The target is a bacterial (2Fe-2S)-binding protein: MSDCCSTNANPRNRQVTHCPECGERGKKVDRVTLKCLLRPKALRRLEADATFAFCKTPGCPVVYFGPILFRKEDIEVPVFQKSEGGEVPVCYCFGYTRQALRRKGEAGEGEAVVEEITRLVREGKCACEFRNPQGSCCLGNVRQVLGG

The starting design is a 73-residue minibinder: MELSEDDFIYQFYYIRQRALDLLEYLNERLRELDYEGNPIEYRKYFREYKLVKKMIREVLDRWDEILEEIISA

Co-folded model of the target and the binder:
Amino acid sequence: MSDCCSTNANPRNRQVTHCPECGERGKKVDRVTLKCLLRPKALRRLEADATFAFCKTPGCPVVYFGPILFRKEDIEVPVFQKSEGGEVPVCYCFGYTRQALRRKGEAGEGEAVVEEITRLVREGKCACEFRNPQGSCCLGNVRQVLGG
Amino acid sequence: MELSEDDFIYQFYYIRQRALDLLEYLNERLRELDYEGNPIEYRKYFREYKLVKKMIREVLDRWDEILEEIISA
């Protein structure tokens, strides 16, 4: 089985690879991200040494899955993949919402925004592990909103 | 009187929120500064930003140890 080829982890940390709700493969997410973004009641359910994956599926209510599930309502901030409003964050670190990015794209400034965010990430100013529910860089999400 | 798990989690939540606010504040200052015009101030805020990020990570890494000790006591 694949767990014999993974890290020498405690059995309680066995990776669940597919979302039990939608069946799609998730992406591993650092527990730091969960600790930063779960609401207090949900934090109580976060056990030591548990490992989780992020579910990106738009129609699925599950955000994190592992030994237990955390749903959209367990998360302190709106989750980009689960919400469509103009006010929903796309780049959590640098303050871009869907609406803000659309305005930049309409003004012909989309490439400039991508270049700015790329530079800021390269300079070490991104804190996506603490602020983005997916636990990783927002740049792909930014490009998606801008057209692509 | 024993410190409850819920008391610790809500105190941690409060501190977490303030640390994230500080991180955002420092990020905003760095984005407003022109390095060429303000190199000393820019370096000051960037050093602080990196320190805050490191502190957040270290506290979160030790969270499990602290909570486990509270539950076990």
């Amino acid at each position: 089985m694949s767990d014999c080829c993974s890290t020498n982890a405690n059995p309680r940390n066995r990776q669940v690879t597919h979302c039990p709700e939608c069946g799609e493969r998730g992406k591993k997410v650092d527990r730091v991200t969960l600790k930063c973004l779960l609401r207090p009641k949900a934090l109580r359910r976060l056990e030591a040494d548990a490992t989780f994956a992020f579910c990106k599926t738009p129609g699925c209510p599950v955000v994190y899955f592992g030994p237990i599930l955390f749903r959209k309502e367990d998360i302190e901030v709106p989750v980009f993949q689960k919400s469509e409003g103009g006010e929903v964050p796309v780049c959590y670190c640098f303050g871009y919402t869907r609406q803000a990015l659309r305005r930049k794209g309409e003004a012909g400034e989309g490439e400039a925004v991508v270049e700015e965010i790329t530079r800021l990430v390269r300079e070490g100013k991104c804190a996506c592990e603490f602020r983005n529910p997916q636990g990783s860089c927002c740049l792909g999400n930014v490009r998606q909103v801008l057209g692509g | 009187m024993e410190l409850s798990e819920d008391d610790f989690i809500y105190q941690f939540y409060y501190i977490r929120q303030r640390a994230l606010d500080l991180l955002e504040y420092l990020n905003e200052r760095l984005r407003e500064l022109d390095y060429e015009g303000n190199p000393i101030e820019y370096r000051k805020y960037f050093r602080e930003y990196k320190l805050v990020k490191k502190m957040i990570r270290e506290v979160l890494d030790r969270w499990d140890e602290i909570l486990e000790e509270i539950i076990s006591a």

The binder's two helices lie across the target's helical residues V32, K35, C36, P40, L43, R44, F130 and R131, and reach loop residues including F94 and K125. All structures and binding outcomes here are computed predictions, not assay measurements. Each step makes replacements in the working design, the best binder so far.

## Step 1

What does L23F do in helix 1?

Result: It is predicted to diminish binding. L23 only grazes target A127 and F130. The ring packs against F130, but binder L20 and K53 each lose a hydrogen bond, suggesting that its bulk disturbs the fit.

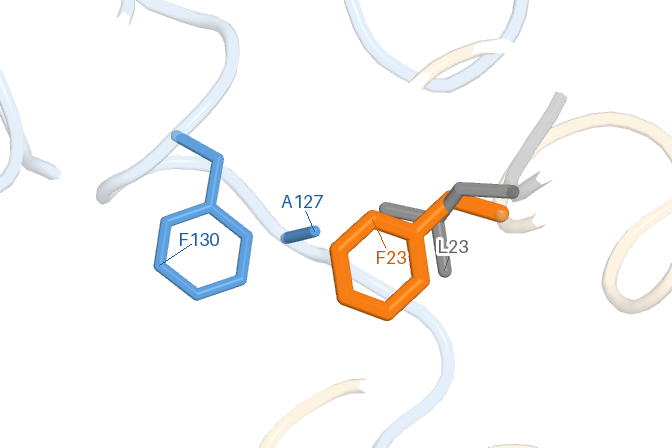
L23F beside target A127 and F130, with the old side chain gray, the new orange and target residues blue. These views use one predicted model apiece and draw its polar contacts as dashes; the description keeps to bonds found in a majority of the models.

## Step 2

How does I9E/N27K/I56K fare?

Result: The set is predicted to be severely damaging, and no reliable pose emerges. In helix 1, I9 packs against target P40, L43 and R44, and N27 against F94; in helix 2, I56 meets F130. Charging these packing positions is probably costly, though none is singled out.

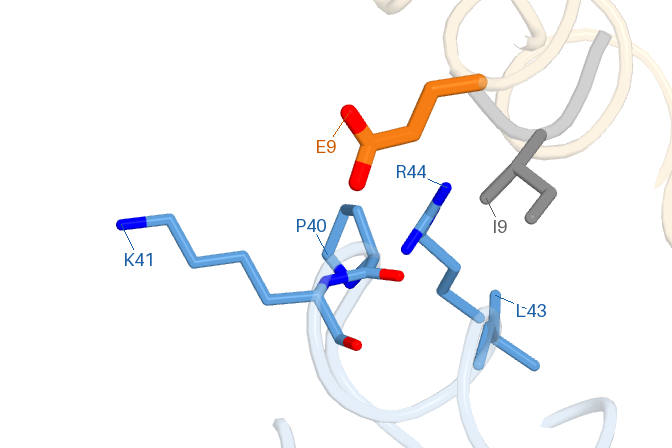
I9E, overlaid on the earlier pose, near target P40, L43 and R44.

## Step 3

What follows from R31D/Y49N/R57Q?

Result: Predicted binding diminishes sharply, leaving no trustworthy pose. Binder R31 (helix 1) and Y49 (helix 2) hydrogen-bond to the target backbone at F94 and K125, while R57 (helix 2) pairs with D30. The shorter replacements may fall short of these partners.

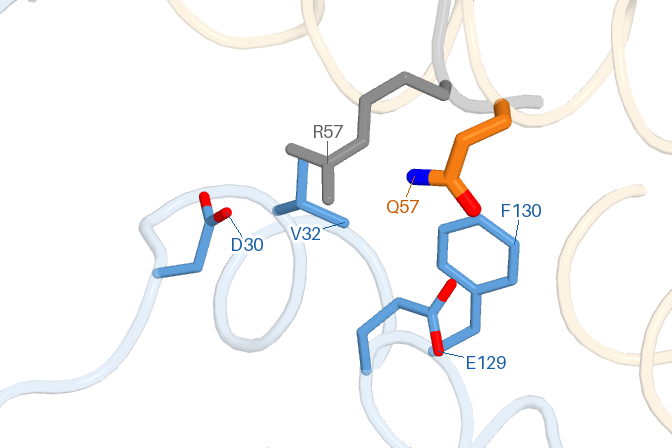
R57Q, overlaid on the earlier pose, near target D30 and V32.

## Step 4

What happens with N27Q in helix 1?

Result: It is predicted to boost binding and enters the working design. Glutamine keeps the hydrogen bond to the target K125 backbone, shifts its packing from F94 to C93, and adds a hydrogen bond to R131. One extra methylene apparently lets the amide bridge both partners.

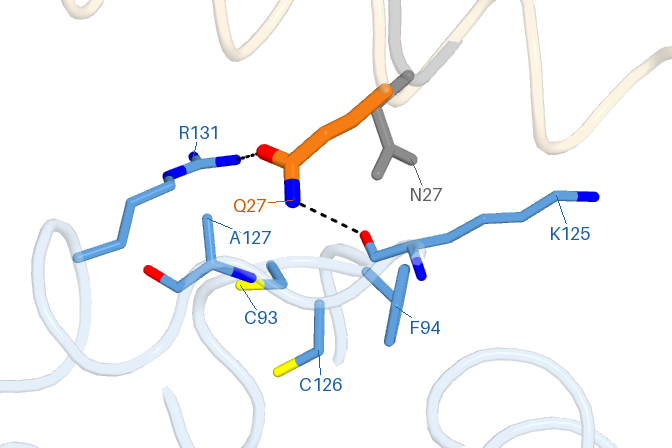
N27Q among target C93, F94, K125 and R131.

## Step 5

What about I9D/F12L/L20E in helix 1?

Result: These are predicted to be very damaging, with no dependable pose. The original side chains pack against target P40 and R44, L43, and C36, respectively. Two carboxylates probably suit these packing sites poorly, but their separate effects are unknown.

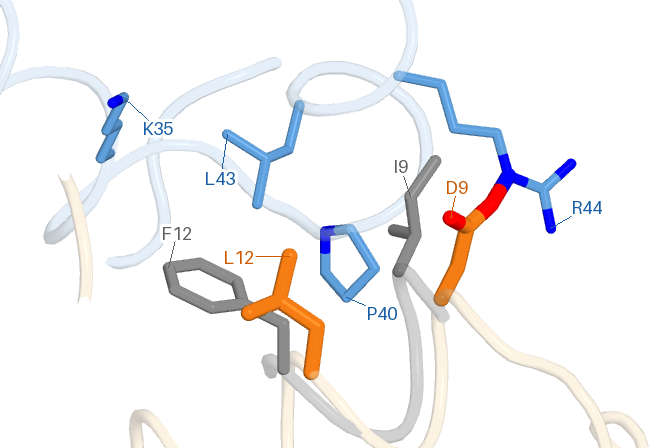
I9D/F12L near target K35, P40, L43 and R44.

## Step 6

Does V59L in helix 2 matter?

Result: It is predicted to be tolerated, without gain, and is not kept. Neither side chain touches the target consistently.

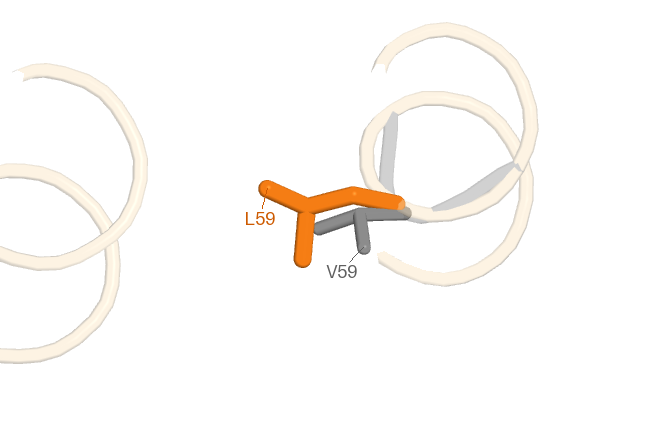
V59L, with no target residue close enough to draw.

## Step 7

What does D6W do in helix 1?

Result: Predicted binding barely moves, so D6 stays. A salt bridge with target R44 gives way to ring packing on K41, while binder M1 meets R44. The new packing may offset the lost charge pair.

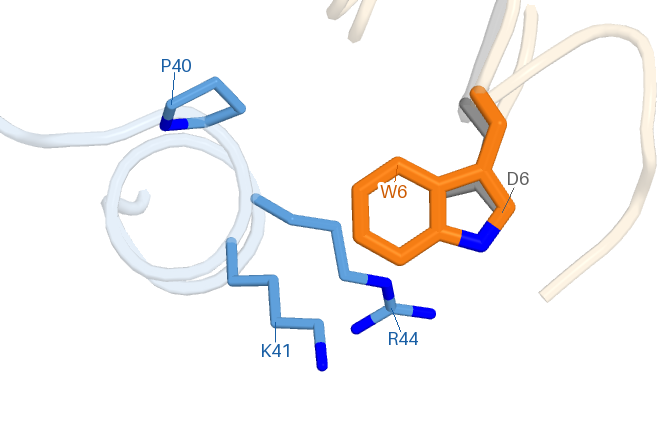
D6W near target K41 and R44.

## Step 8

How does F12M/R31F fare in helix 1?

Result: The pair is predicted to be tolerated but is not adopted. Methionine gives up packing on target L43. F31 loses hydrogen bonds to F94 and Y96 and a salt bridge with E116, yet packs against E116 and L120, which may compensate.

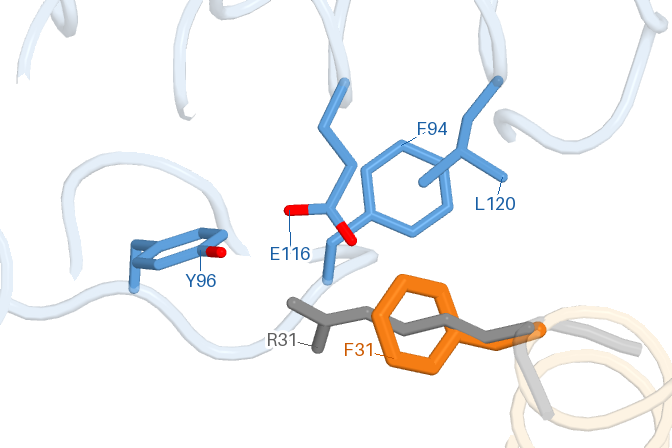
R31F among target F94, Y96, E116 and L120.

## Step 9

What comes of E5D/Q17M/L60M?

Result: Predicted binding is about level, and the working design stands. In helix 1, D5 loses a salt bridge to target R44, and M17 a faint contact with E76. In helix 2, M60 keeps leucine's hydrophobic packing on V32 and K35 and adds C36.

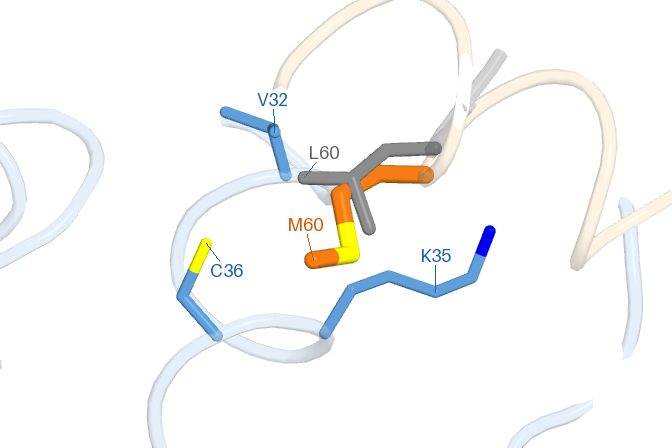
L60M against target V32, K35 and C36.

## Step 10

What is the effect of E32R/Y49F/I56L?

Result: The trio is predicted to be advantageous and is carried forward. In helix 2, F49 gives up hydrogen bonds to the target backbone but packs on A127 as well as K125, and L56 still meets F130. Position 32, in helix 1, has no lasting contact. Closer nonpolar packing may explain the gain, though no replacement can be credited alone.

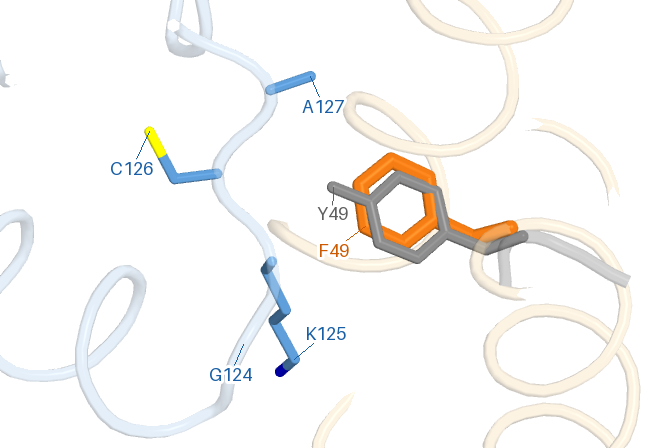
Y49F beside target K125, C126 and A127.

## Step 11

How does R31K/Y42H/F49L compare?

Result: All three together are predicted to be tolerated, and none is kept. In helix 1, K31 retains the hydrogen bond to the target F94 backbone but loses the E116 salt bridge. In helix 2, H42 and L49 both hold on to K125, though L49 loses A127. Similar chemistry seems to preserve enough contact.

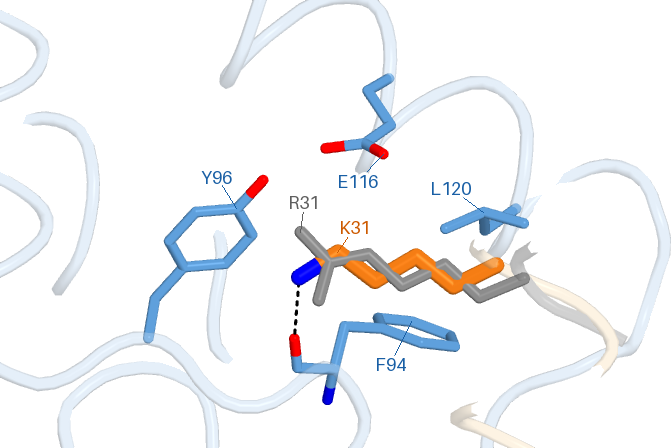
R31K near target F94, Y96 and E116.

## Step 12

What happens with Y10H/L23Y/E68R?

Result: The combination is predicted to diminish binding greatly. In helix 1, H10 loses target P40, and Y23 packs on A127 and F130 while binder L20 loses F130. R68, in helix 2, just brushes A48. As in step 1, a ring at 23 may crowd the interface, though the other replacements could contribute.

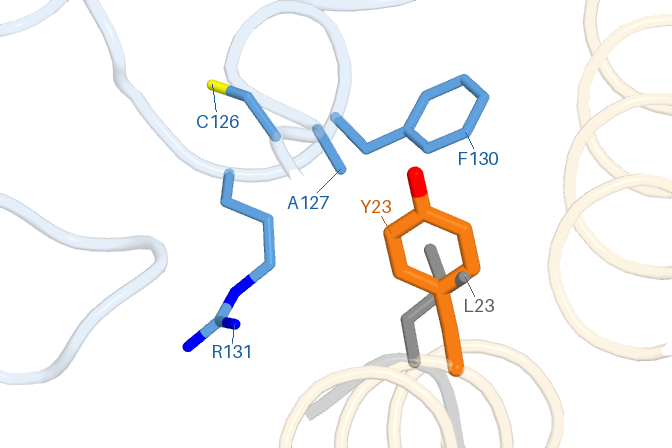
L23Y beside target A127 and F130.

## Step 13

What does K53A do in helix 2?

Result: It is predicted to be tolerated, with no benefit, so lysine remains. Alanine loses the hydrogen bond to the target C126 backbone and most packing on A127 and F130. Those contacts appear dispensable here.

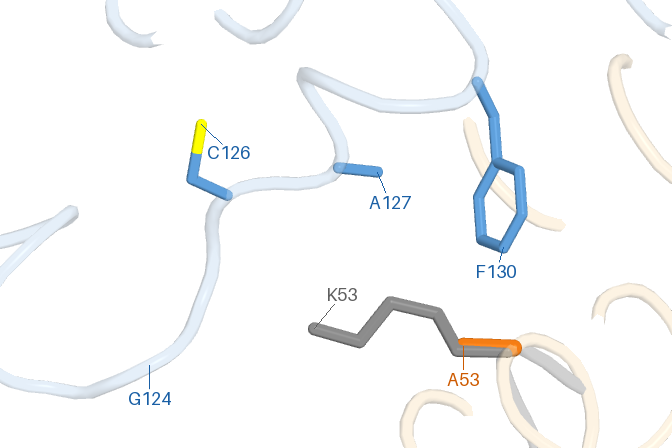
K53A near target C126, A127 and F130.

## Step 14

What follows from D6E/F46M/L60F?

Result: Predicted binding hardly changes, and the set is dropped. In helix 1, E6 loses the salt bridge to target R44, but binder E5 takes it up. In helix 2, M46 keeps K125 and loses G124, while F60 keeps V32, K35 and C36 and loses F130. Both positions seem to accept varied hydrophobic shapes.

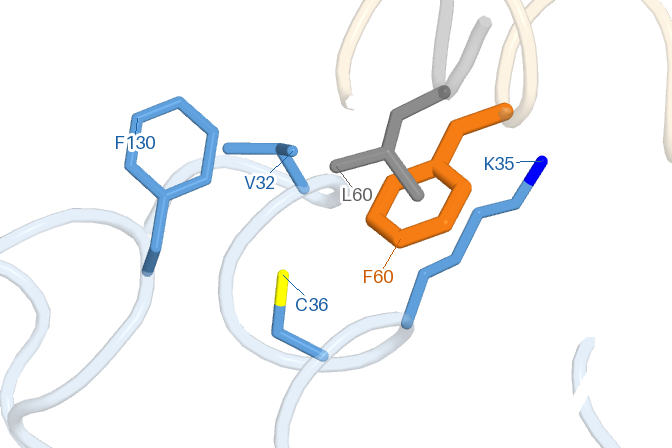
L60F among target V32, K35, C36 and F130.

## Step 15

How does R16H/R31F/R57V fare?

Result: It is predicted to be damaging. In helix 1, R16 hydrogen-bonds to the target backbone at K35, C36 and L38, whereas histidine reaches only K35. In helix 2, V57 loses the D30 salt bridge. F31 again trades polar contacts for packing, which is tolerated in step 8, so the other two are likelier causes.

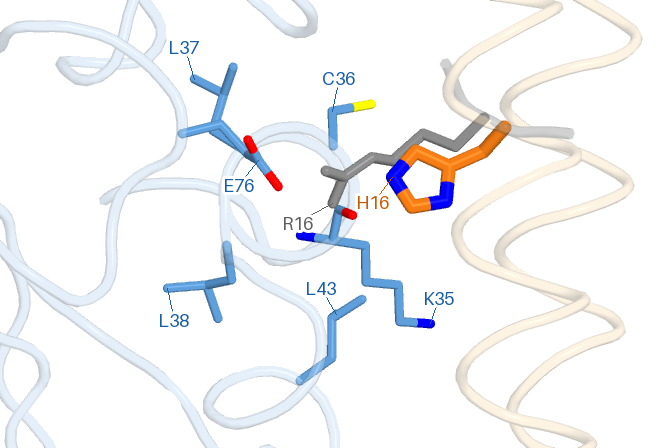
R16H near target K35, C36 and L38.

## Step 16

What about L23I in helix 1?

Result: The predicted effect is neutral, and leucine stays. Isoleucine also packs on target F130, and its similar size probably avoids the crowding suspected with rings.

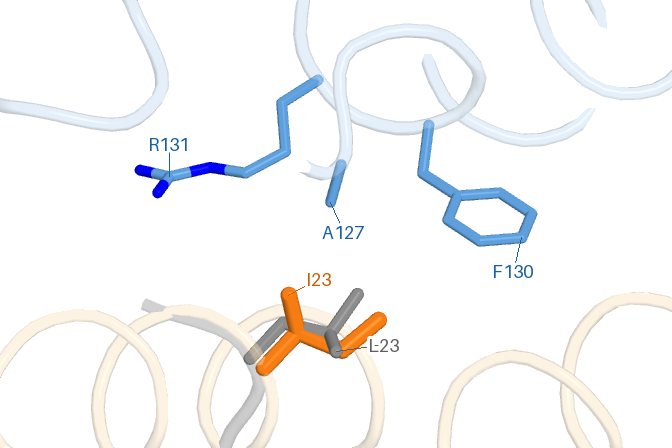
L23I beside target A127 and F130.

## Step 17

What does Q27F/D64E do?

Result: The pair is predicted to be tolerated and is set aside. In helix 1, F27 exchanges two hydrogen bonds for packing on target F94, L120 and K125, perhaps an even trade. In helix 2, E64 preserves the salt bridges to target R31 and K35.

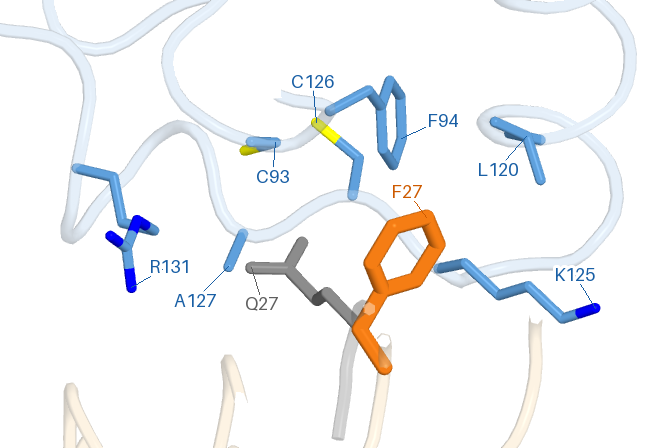
Q27F among target F94, L120, K125 and R131.

## Step 18

What comes of E5A/W63Y?

Result: These are predicted to boost binding and join the working design. In helix 2, Y63 keeps tryptophan's packing on target K35 and adds a hydrogen bond to the L43 backbone, a plausible source of the gain. Position 5, in helix 1, has no stable contact before or after, but its contribution cannot be excluded.

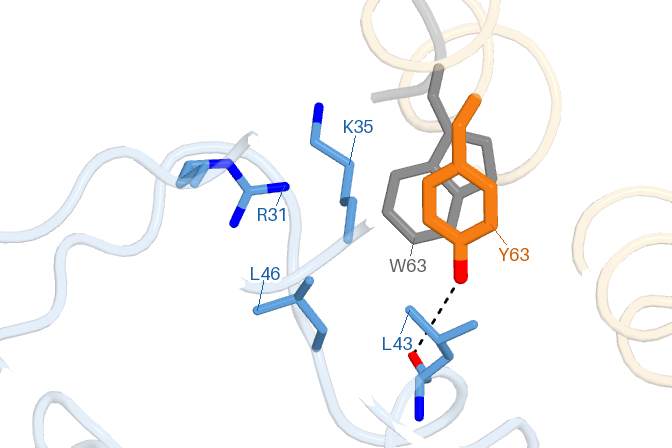
W63Y near target K35 and L43.

## What does this target want?

The best design carries E5A/N27Q/E32R/Y49F/I56L/W63Y and is predicted to bind far better than the start: MELSADDFIYQFYYIRQRALDLLEYLQERLRRLDYEGNPIEYRKYFREFKLVKKMLREVLDRYDEILEEIISA

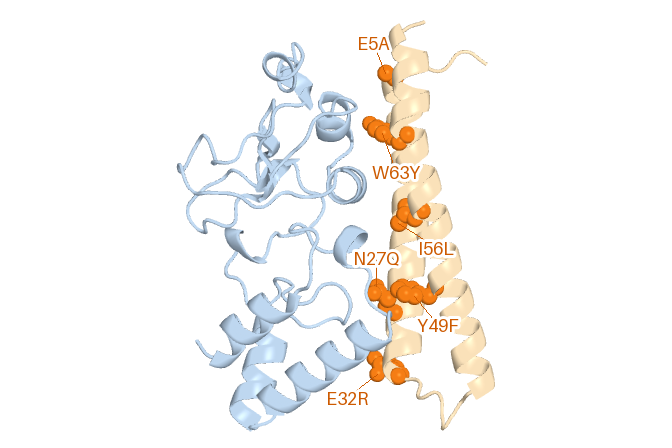
The final complex, with the target pale blue, the binder pale orange and changed side chains as orange spheres.

The predictions favor hydrophobic side chains at binder positions 9, 20, 23, 56 and 60, covering target P40, L43, V32, C36 and F130. Around these, they favor polar groups with reach: Q27 for the target K125 backbone and R131, R16 for the backbone at K35, C36 and L38, R57 for D30, and an acid at 64 for target R31 and K35. Binder F49 and Y63 belong to favorable combinations, although only N27Q shows a predicted gain alone.

Binder positions 6, 31, 46, 53 and 59 allow some variation, and 27 also accepts a ring. The predictions argue against aromatic bulk at 23 and, on evidence from combined replacements, against charges at 9, 20 and 56 or shorter side chains at 16 and 57.